Designing a minibinder for a spider heme-binding protein

A tryptophan sits in a loop of our target, between a proline and an arginine. That loop, two other loop segments and a helix bearing a tyrosine and several positive charges make up most of the site. The target is a heme-binding protein from the Entelegynae spiders, possibly just one domain of it, and our binder is a helical protein of 64 residues.

Here is the target: MKLLIAVVALFVVGEACERHGAKCPDYIVVQSKEGYEVREYPSIVWVSVSGNGKSKSDVSRKLIKQLYSYLGGANDKGLALDMMVPVRTKKVVNEGYNTYTMAVALKPEDSEHPPTPDNALLSVNREPPTTYIVRSFDGYARQDSIWDEHATALKTVLPPSEAANTSFYYMSVYDSPWRETDRLNEVWMEKA

And here is the starting binder: MSDKLKLLMNSPFDNFIAEYYPDELKGMEPGSPEFKEEVAKLLQDKEALDKFLDDFYDGFFDDD

Predicted starting complex, target first:
Amino acid sequence: MKLLIAVVALFVVGEACERHGAKCPDYIVVQSKEGYEVREYPSIVWVSVSGNGKSKSDVSRKLIKQLYSYLGGANDKGLALDMMVPVRTKKVVNEGYNTYTMAVALKPEDSEHPPTPDNALLSVNREPPTTYIVRSFDGYARQDSIWDEHATALKTVLPPSEAANTSFYYMSVYDSPWRETDRLNEVWMEKA
Amino acid sequence: MSDKLKLLMNSPFDNFIAEYYPDELKGMEPGSPEFKEEVAKLLQDKEALDKFLDDFYDGFFDDD
Repeated sequence: MKLLIAVVALFVVGEACERHGAKCPDYIVVQSKEGYEVREYPSIVWVSVSGNGKSKSDVSRKLIKQLYSYLGGANDKGLALDMMVPVRTKKVVNEGYNTYTMAVALKPEDSEHPPTPDNALLSVNREPPTTYIVRSFDGYARQDSIWDEHATALKTVLPPSEAANTSFYYMSVYDSPWRETDRLNEVWMEKA
Repeated sequence: MSDKLKLLMNSPFDNFIAEYYPDELKGMEPGSPEFKEEVAKLLQDKEALDKFLDDFYDGFFDDD
């Protein structure tokens, strides 16, 4: 006698990631803990540009200007592309300076044949599916010391079984500087 | 109008513009024809456009 199991088809409609009207890459939450979240991101095409400095503020204006120019039509198709959030900046610490790689994601519809940047300093790369460990915090984060404090807090709360690559981290900013409240900032670390 | 304004009007930046002019654009859906018409009025003045572009590039990443 086989019991007819009513399969409740959980149509897991992945909620589209959106923040104050801006689109963000979708992800699957693998774990949600106090102090961090483990996220699986699909393959994402990132447009990125790098600069060296002693702080993020030493390079940020130059880097973001180049990315915005690309999104605004400085590409081989002359296309204005929708901006996704976050603006993600990878920080790599070296002797005497840091390397910052600022990136924005392209929407899926722009990712099949992404426009080639007019600016040869920009790179367009498809990141494979990646698991990130993410710590969120509010307010403004203007100084590297604020970002470093949250990166340290993230490392401190990880259990021994949850390995992260700590040789670098990402600084993700979701909001314009003119939004004074309900701000989202994130530290991302790759799961090892 | 200027090439700078034309590129800006072709949104990816509508949400940032809405936050820069919150009172002037209140109640308008970012990216709608009404919104874009009002943005064009606000930024057709050269001094207003130059100020917006300076603030736009400076405002993301300046330290105190």

All the structures and effects we discuss come from computational prediction, and real binding may differ. Each variant is built on the running best and compared with it.

Variant 1. We begin in the binder's second helix, with Asn15 to Asp and Glu19 to Arg. Asn15 hydrogen-bonds to the backbone of the target's Gly21, while Glu19 hydrogen-bonds to Ser176 and forms a salt bridge with Arg179. The variant is predicted to bind more weakly, and its placement is uncertain. An arginine facing Arg179 probably turns attraction into repulsion, though Asp15 also gives up a hydrogen-bond donor.

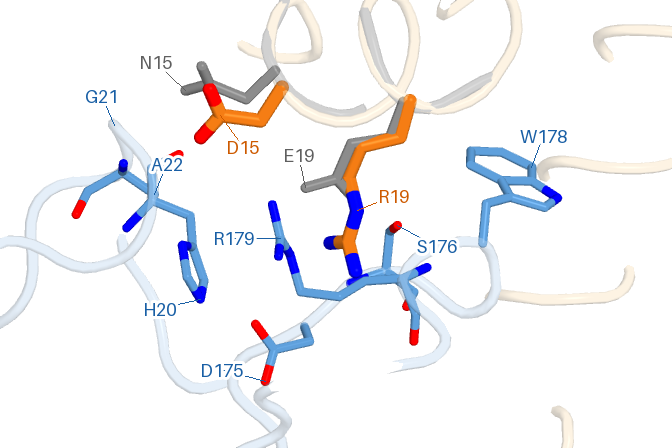
Glu19 to Arg and Asn15 to Asp, laid onto the earlier pose near the target's Gly21, Ser176 and Arg179, with old side chains gray, new ones orange and target residues blue. Only one of the repeated predictions is pictured each time, with dashes for its possible hydrogen bonds; a bond that most other predictions lack is treated as absent in the text.

Variant 2. Next come Phe16 to His and Phe56 to Ile. Phe16 rests against the target's Met83 and Ser176, and Phe56, in the fourth helix, touches its Tyr68 and Trp178. Predicted affinity decreases, and no reliable arrangement emerges. Histidine is more polar than phenylalanine, and isoleucine is smaller and branches close to the backbone, so either could disturb the packing.

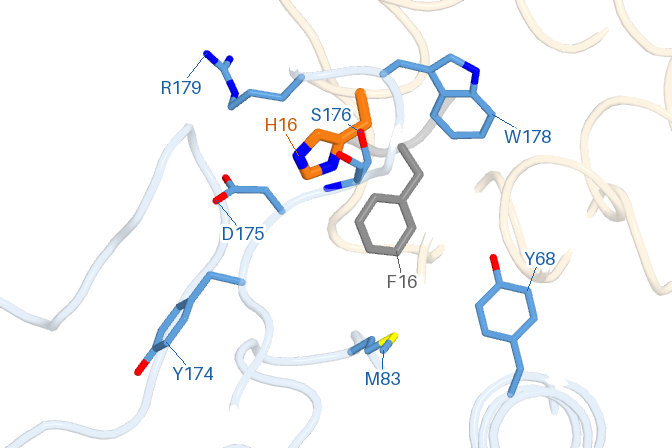
Phe16 to His, with the target's Met83, Asp175 and Ser176.

Variant 3. Now we take Ser11 to Pro and Phe60 to Met. Ser11, in the loop before the second helix, only grazes the target's Asp82, and Phe60 lies against Ser176 and Pro177. This variant is predicted to bind more tightly and becomes the running best, with both substitutions kept. Pro11 makes a backbone hydrogen bond with the target's Met83, and Met60 keeps the old ring's partners. The binder's Leu7 reaches Tyr68 and Leu71, although Asn15 loses its bond to Gly21. Proline may stiffen the loop in a useful shape, but methionine could contribute too.

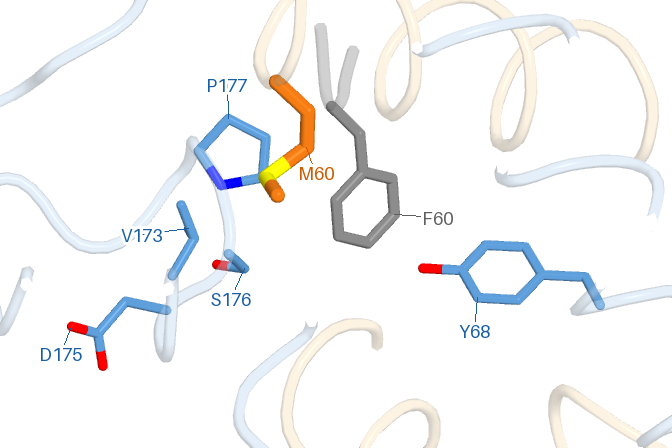
Phe60 to Met, beside the target's Ser176 and Pro177.

Variant 4. Here the substitutions are Leu8 to Thr and Phe56 to Tyr. Leu8, in the first helix, has no lasting target contact, whereas Phe56 now touches Tyr68, Ser176, Pro177 and Trp178. Predicted affinity decreases sharply, leaving the binder's position unresolved. The added hydroxyl may be hard to accommodate in that enclosed spot, or threonine may weaken the first helix.

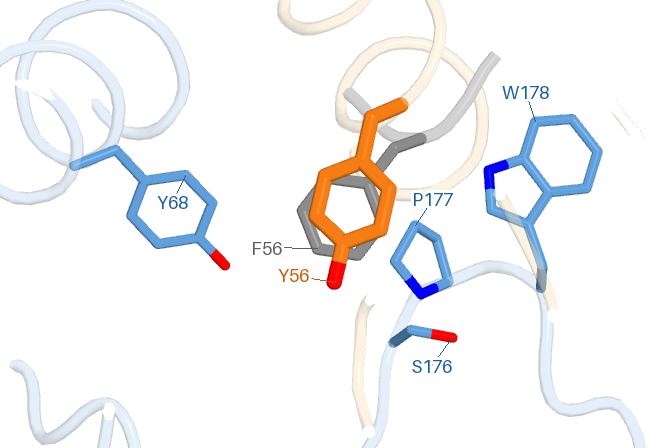
Phe56 to Tyr, among the target's Tyr68, Ser176, Pro177 and Trp178.

Variant 5. We turn to Asn10 to Ala and Tyr57 to Lys. The loop residue Asn10 touches the target's Asp82, and Tyr57 lies along its helix, across Arg61, Ile64, Lys65 and Tyr68. The variant is predicted to bind much worse, with no dependable pose. Lysine replaces a broad ring with a positive charge beside two others, a plausible penalty. Alanine also removes a polar partner for Asp82.

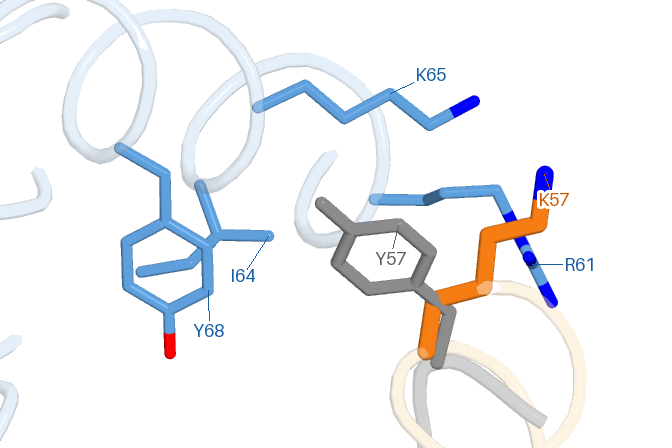
Tyr57 to Lys, laid onto the earlier pose by the target's Arg61, Ile64, Lys65 and Tyr68.

Variant 6. Consider two acidic positions, with Glu19 to Asp and Asp62 to Gln. Glu19 engages the target's Ser176 and Arg179, and Asp62, in the binder's tail, pairs with Arg61. This one is predicted to bind more weakly. Asp19 preserves both interactions, but Gln62 loses the salt bridge and merely brushes Arg142, and the binder's Pro12 parts from Ala22. The missing charge is the likelier cause, although aspartate is also a poorer helix former than glutamate.

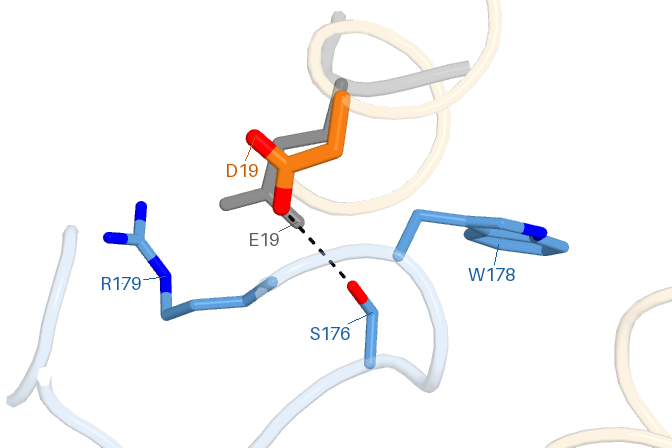
Glu19 to Asp, with the target's Ser176, Trp178 and Arg179.

Variant 7. The substitutions are Pro12 to Met and Asp55 to Glu. Pro12 starts the second helix, nestled against the target's Ala22, Met83 and Val85, while Asp55 only skims Trp178. Predicted affinity decreases, and we cannot place the binder with confidence. A compact, rigid proline may fit this nonpolar patch better than a long, flexible methionine, though the longer acid could also matter.

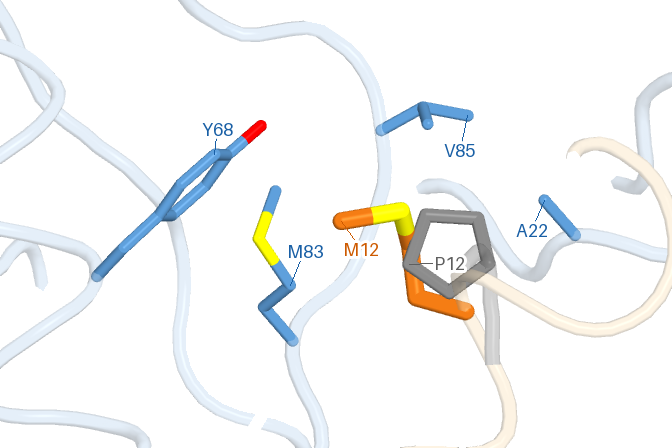
Pro12 to Met, near the target's Ala22, Met83 and Val85.

Variant 8. We combine Pro11 to Met with Glu19 to Asp. Pro11 has the backbone hydrogen bond to the target's Met83, and Glu19 holds Ser176 and Arg179. The pair is predicted to bind much more weakly, without a trustworthy pose. Because Asp19 kept its contacts in variant 6, suspicion falls on losing the proline's restraint on the loop.

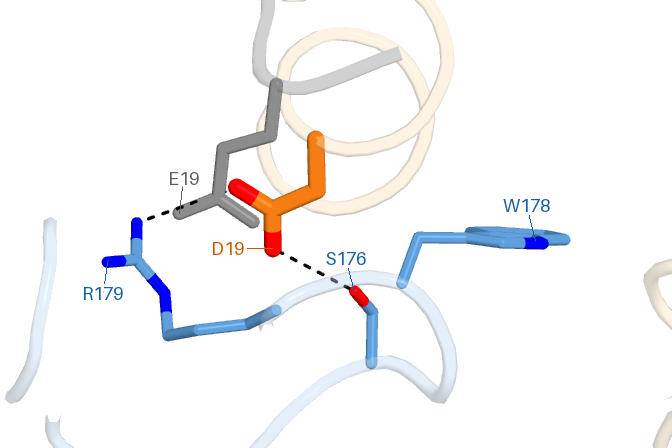
Glu19 to Asp, facing the target's Ser176 and Arg179.

Variant 9. Now two neighbours change, Phe56 to Leu and Tyr57 to Phe. Phe56 spans the target's Tyr68 and the loop from Ser176 to Trp178, and Tyr57 covers Arg61, Ile64, Lys65 and Tyr68. Predicted affinity increases greatly, and we carry both forward in a new running best. Leu56 settles against Ser176 and Trp178, and Phe57 against Ile64, Lys65 and Tyr68. The binder's Asn10 gains a hydrogen bond to Asp82, Pro11 trades its backbone bond for contacts with Gly21 and Ala22, and Met60 eases away from Ser176 and Pro177. Two trimmer, wholly nonpolar side chains may let the binder seat differently, but we cannot divide the credit.

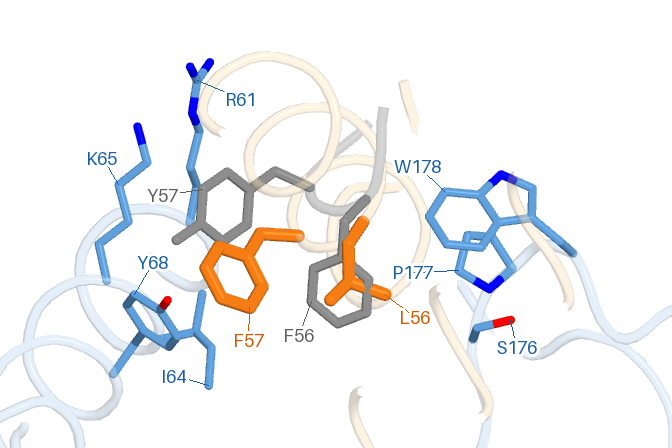
Phe56 to Leu and Tyr57 to Phe, with the target's Ile64, Lys65, Tyr68 and Trp178.

Variant 10. We try Leu56 to Met and Met60 to Val. Leu56 touches the target's Ser176 and Trp178, and Met60 lightly meets Val173 and the stretch from Asp175 to Pro177. The result is predicted to bind far worse. Met56 exchanges Ser176 for Tyr68, and Val60 just reaches Val173 and Pro177. Hydrogen bonds from the binder's Asn10 to Asp82 and from its Gly59 backbone to Arg142 disappear. These changes in shape seem to shift the wider interface, and valine's poor fit to helices may add to that.

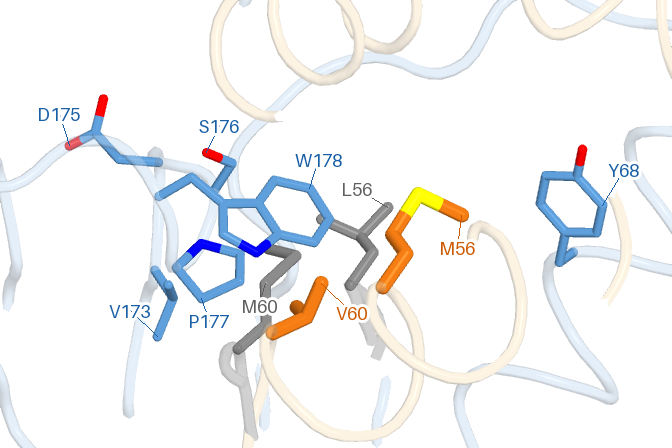
Leu56 to Met and Met60 to Val, near the target's Tyr68, Val173, Pro177 and Trp178.

Variant 11. Here we have Pro11 to Met and Tyr20 to Leu. Pro11 sits against the target's Gly21 and Ala22, and Tyr20 against Trp178. Predicted affinity decreases steeply, and the pose is in doubt. This echoes variant 8 and again suggests a role for proline, but removing an aromatic partner of Trp178 could also be costly.

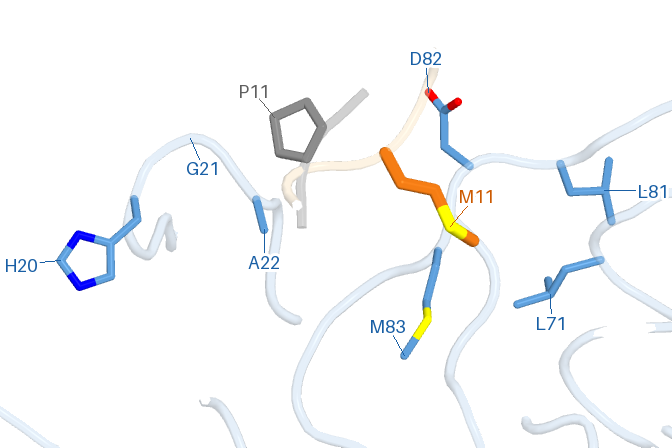
Pro11 to Met, laid onto the earlier pose near the target's Gly21, Ala22 and Met83.

Variant 12. Take Asp54 to Gln and Met60 to Phe. Asp54 forms salt bridges with the target's Arg61 and Lys65, and Met60 lightly touches the region from Val173 to Pro177. The variant is predicted to bind much more weakly. Gln54 finds no stable partner. Phe60 presses against Val173 and Pro177, yet the binder's Asn10, Pro11 and Phe16 each lose a contact. Neutralizing the acid is a likely cost, and the restored ring may also nudge the binder aside.

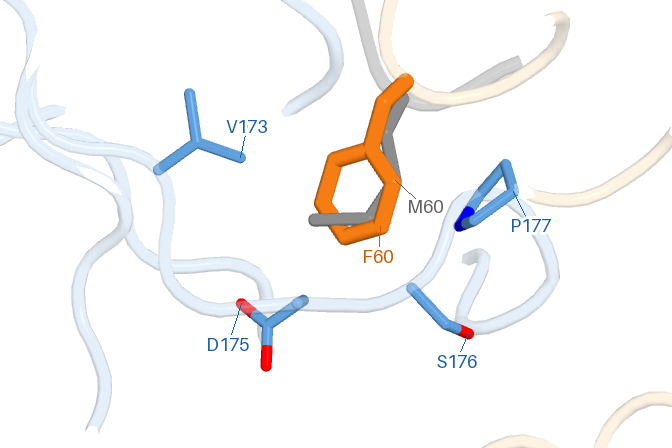
Met60 to Phe, beside the target's Val173 and Pro177.

Variant 13. We make Phe16 to His and Phe61 to Trp. Phe16 now contacts the target's Asp175 and Ser176. Phe61 occupies a pocket lined by Ser60, Ile64, Val87, Met102 and Val173, and its backbone hydrogen-bonds to Lys56. This design is predicted to bind much worse, with no convincing placement. Tryptophan may overfill the pocket, but His16 also accompanied the predicted loss in variant 2.

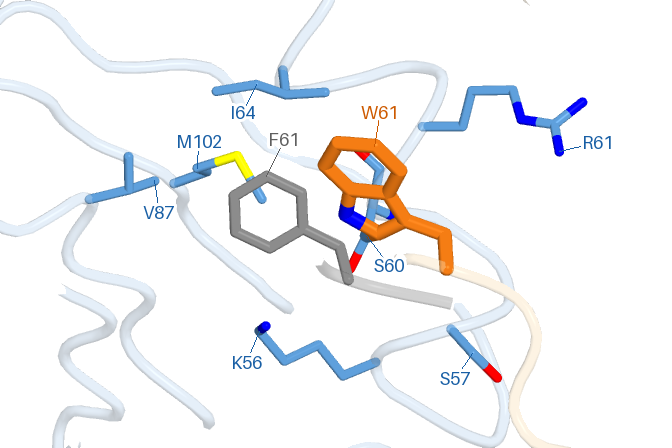
Phe61 to Trp, among the target's Ser60, Ile64, Val87 and Met102.

Variant 14. Two acids grow longer, Asp54 to Glu and Asp55 to Glu. Asp54 bridges the target's Arg61 and Lys65, and Asp55 grazes Pro177 and Trp178. Predicted affinity decreases. Glu54 pairs only with Arg61, Glu55 remains peripheral, and the binder's Asp63 loses a hydrogen bond to Ser57. The charges are unchanged, so side-chain length appears to matter.

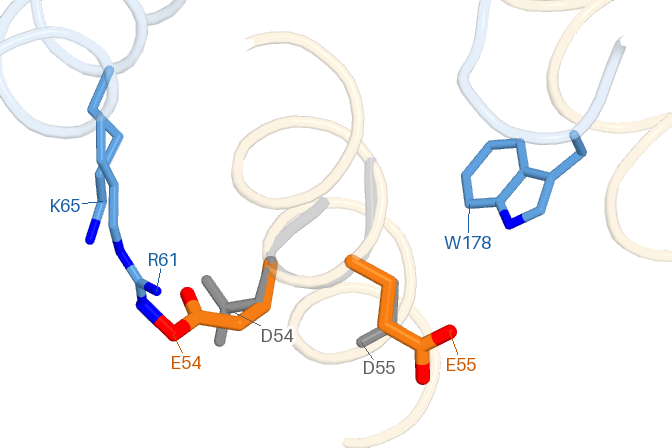
Asp54 to Glu and Asp55 to Glu, with the target's Arg61, Lys65 and Trp178.

Variant 15. We come to Lys4 to Glu and Asp14 to Ser. Lys4, in the first helix, brushes the target's Gly72, and Asp14, in the second, has no persistent target contact. The variant is predicted to bind better, and both substitutions enter the running best. Glu4 rests against Tyr68 and hydrogen-bonds to it, which plausibly helps, since a carboxylate is a good acceptor for a tyrosine hydroxyl. Ser14 stays clear of the target, so contacts cannot explain any part it plays.

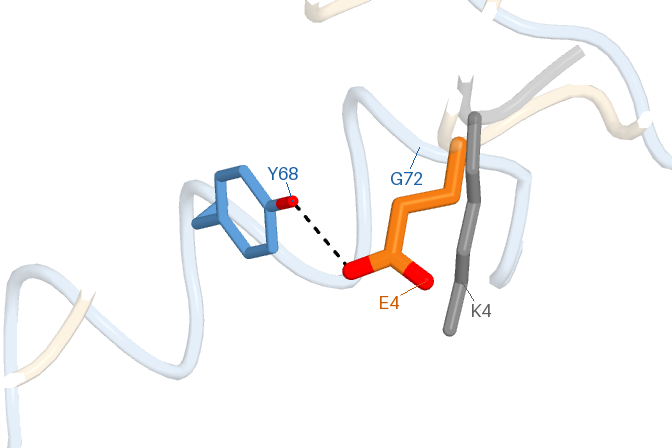
Lys4 to Glu, near the target's Tyr68 and Gly72.

Variant 15 is our overall best, predicted to bind far more tightly than the start, with a confidently modelled interface. It carries Lys4 to Glu, Ser11 to Pro, Asp14 to Ser, Phe56 to Leu, Tyr57 to Phe and Phe60 to Met.

Here is its sequence: MSDELKLLMNPPFSNFIAEYYPDELKGMEPGSPEFKEEVAKLLQDKEALDKFLDDLFDGMFDDD

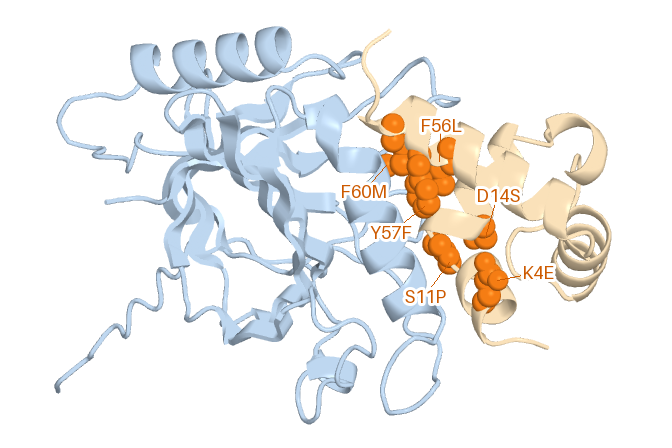
The final complex, with the target pale blue, the binder pale orange and side chains that differ from the start as orange spheres.

So what does this target want? Substitutions always came in pairs, so our lessons about single positions are inferences. The predictions favor nonpolar cover around the target's Tyr68, from the binder's Leu7, Leu8, Phe13, Leu53 and Phe57, with Glu4 adding a hydrogen bond. Around the target's Trp178 they favor the binder's Tyr20, Phe52 and Leu56, with Phe16 and a flexible Met60 near the same loop. The pocket by the target's Ile64 and Met102 suits a phenylalanine at binder position 61.

They also favor rigid prolines at binder positions 11 and 12, with Asn10 reaching the target's Asp82. Acids should face the target's arginines: Glu19 for Arg179, a short Asp54 and Asp58 for Arg61, and Asp64 for Arg142. The predictions argue against positive charge at binder positions 19 and 57, neutralizing the acids at 54 and 62, histidine at 16, replacing either proline with methionine, and larger rings at 56, 60 or 61.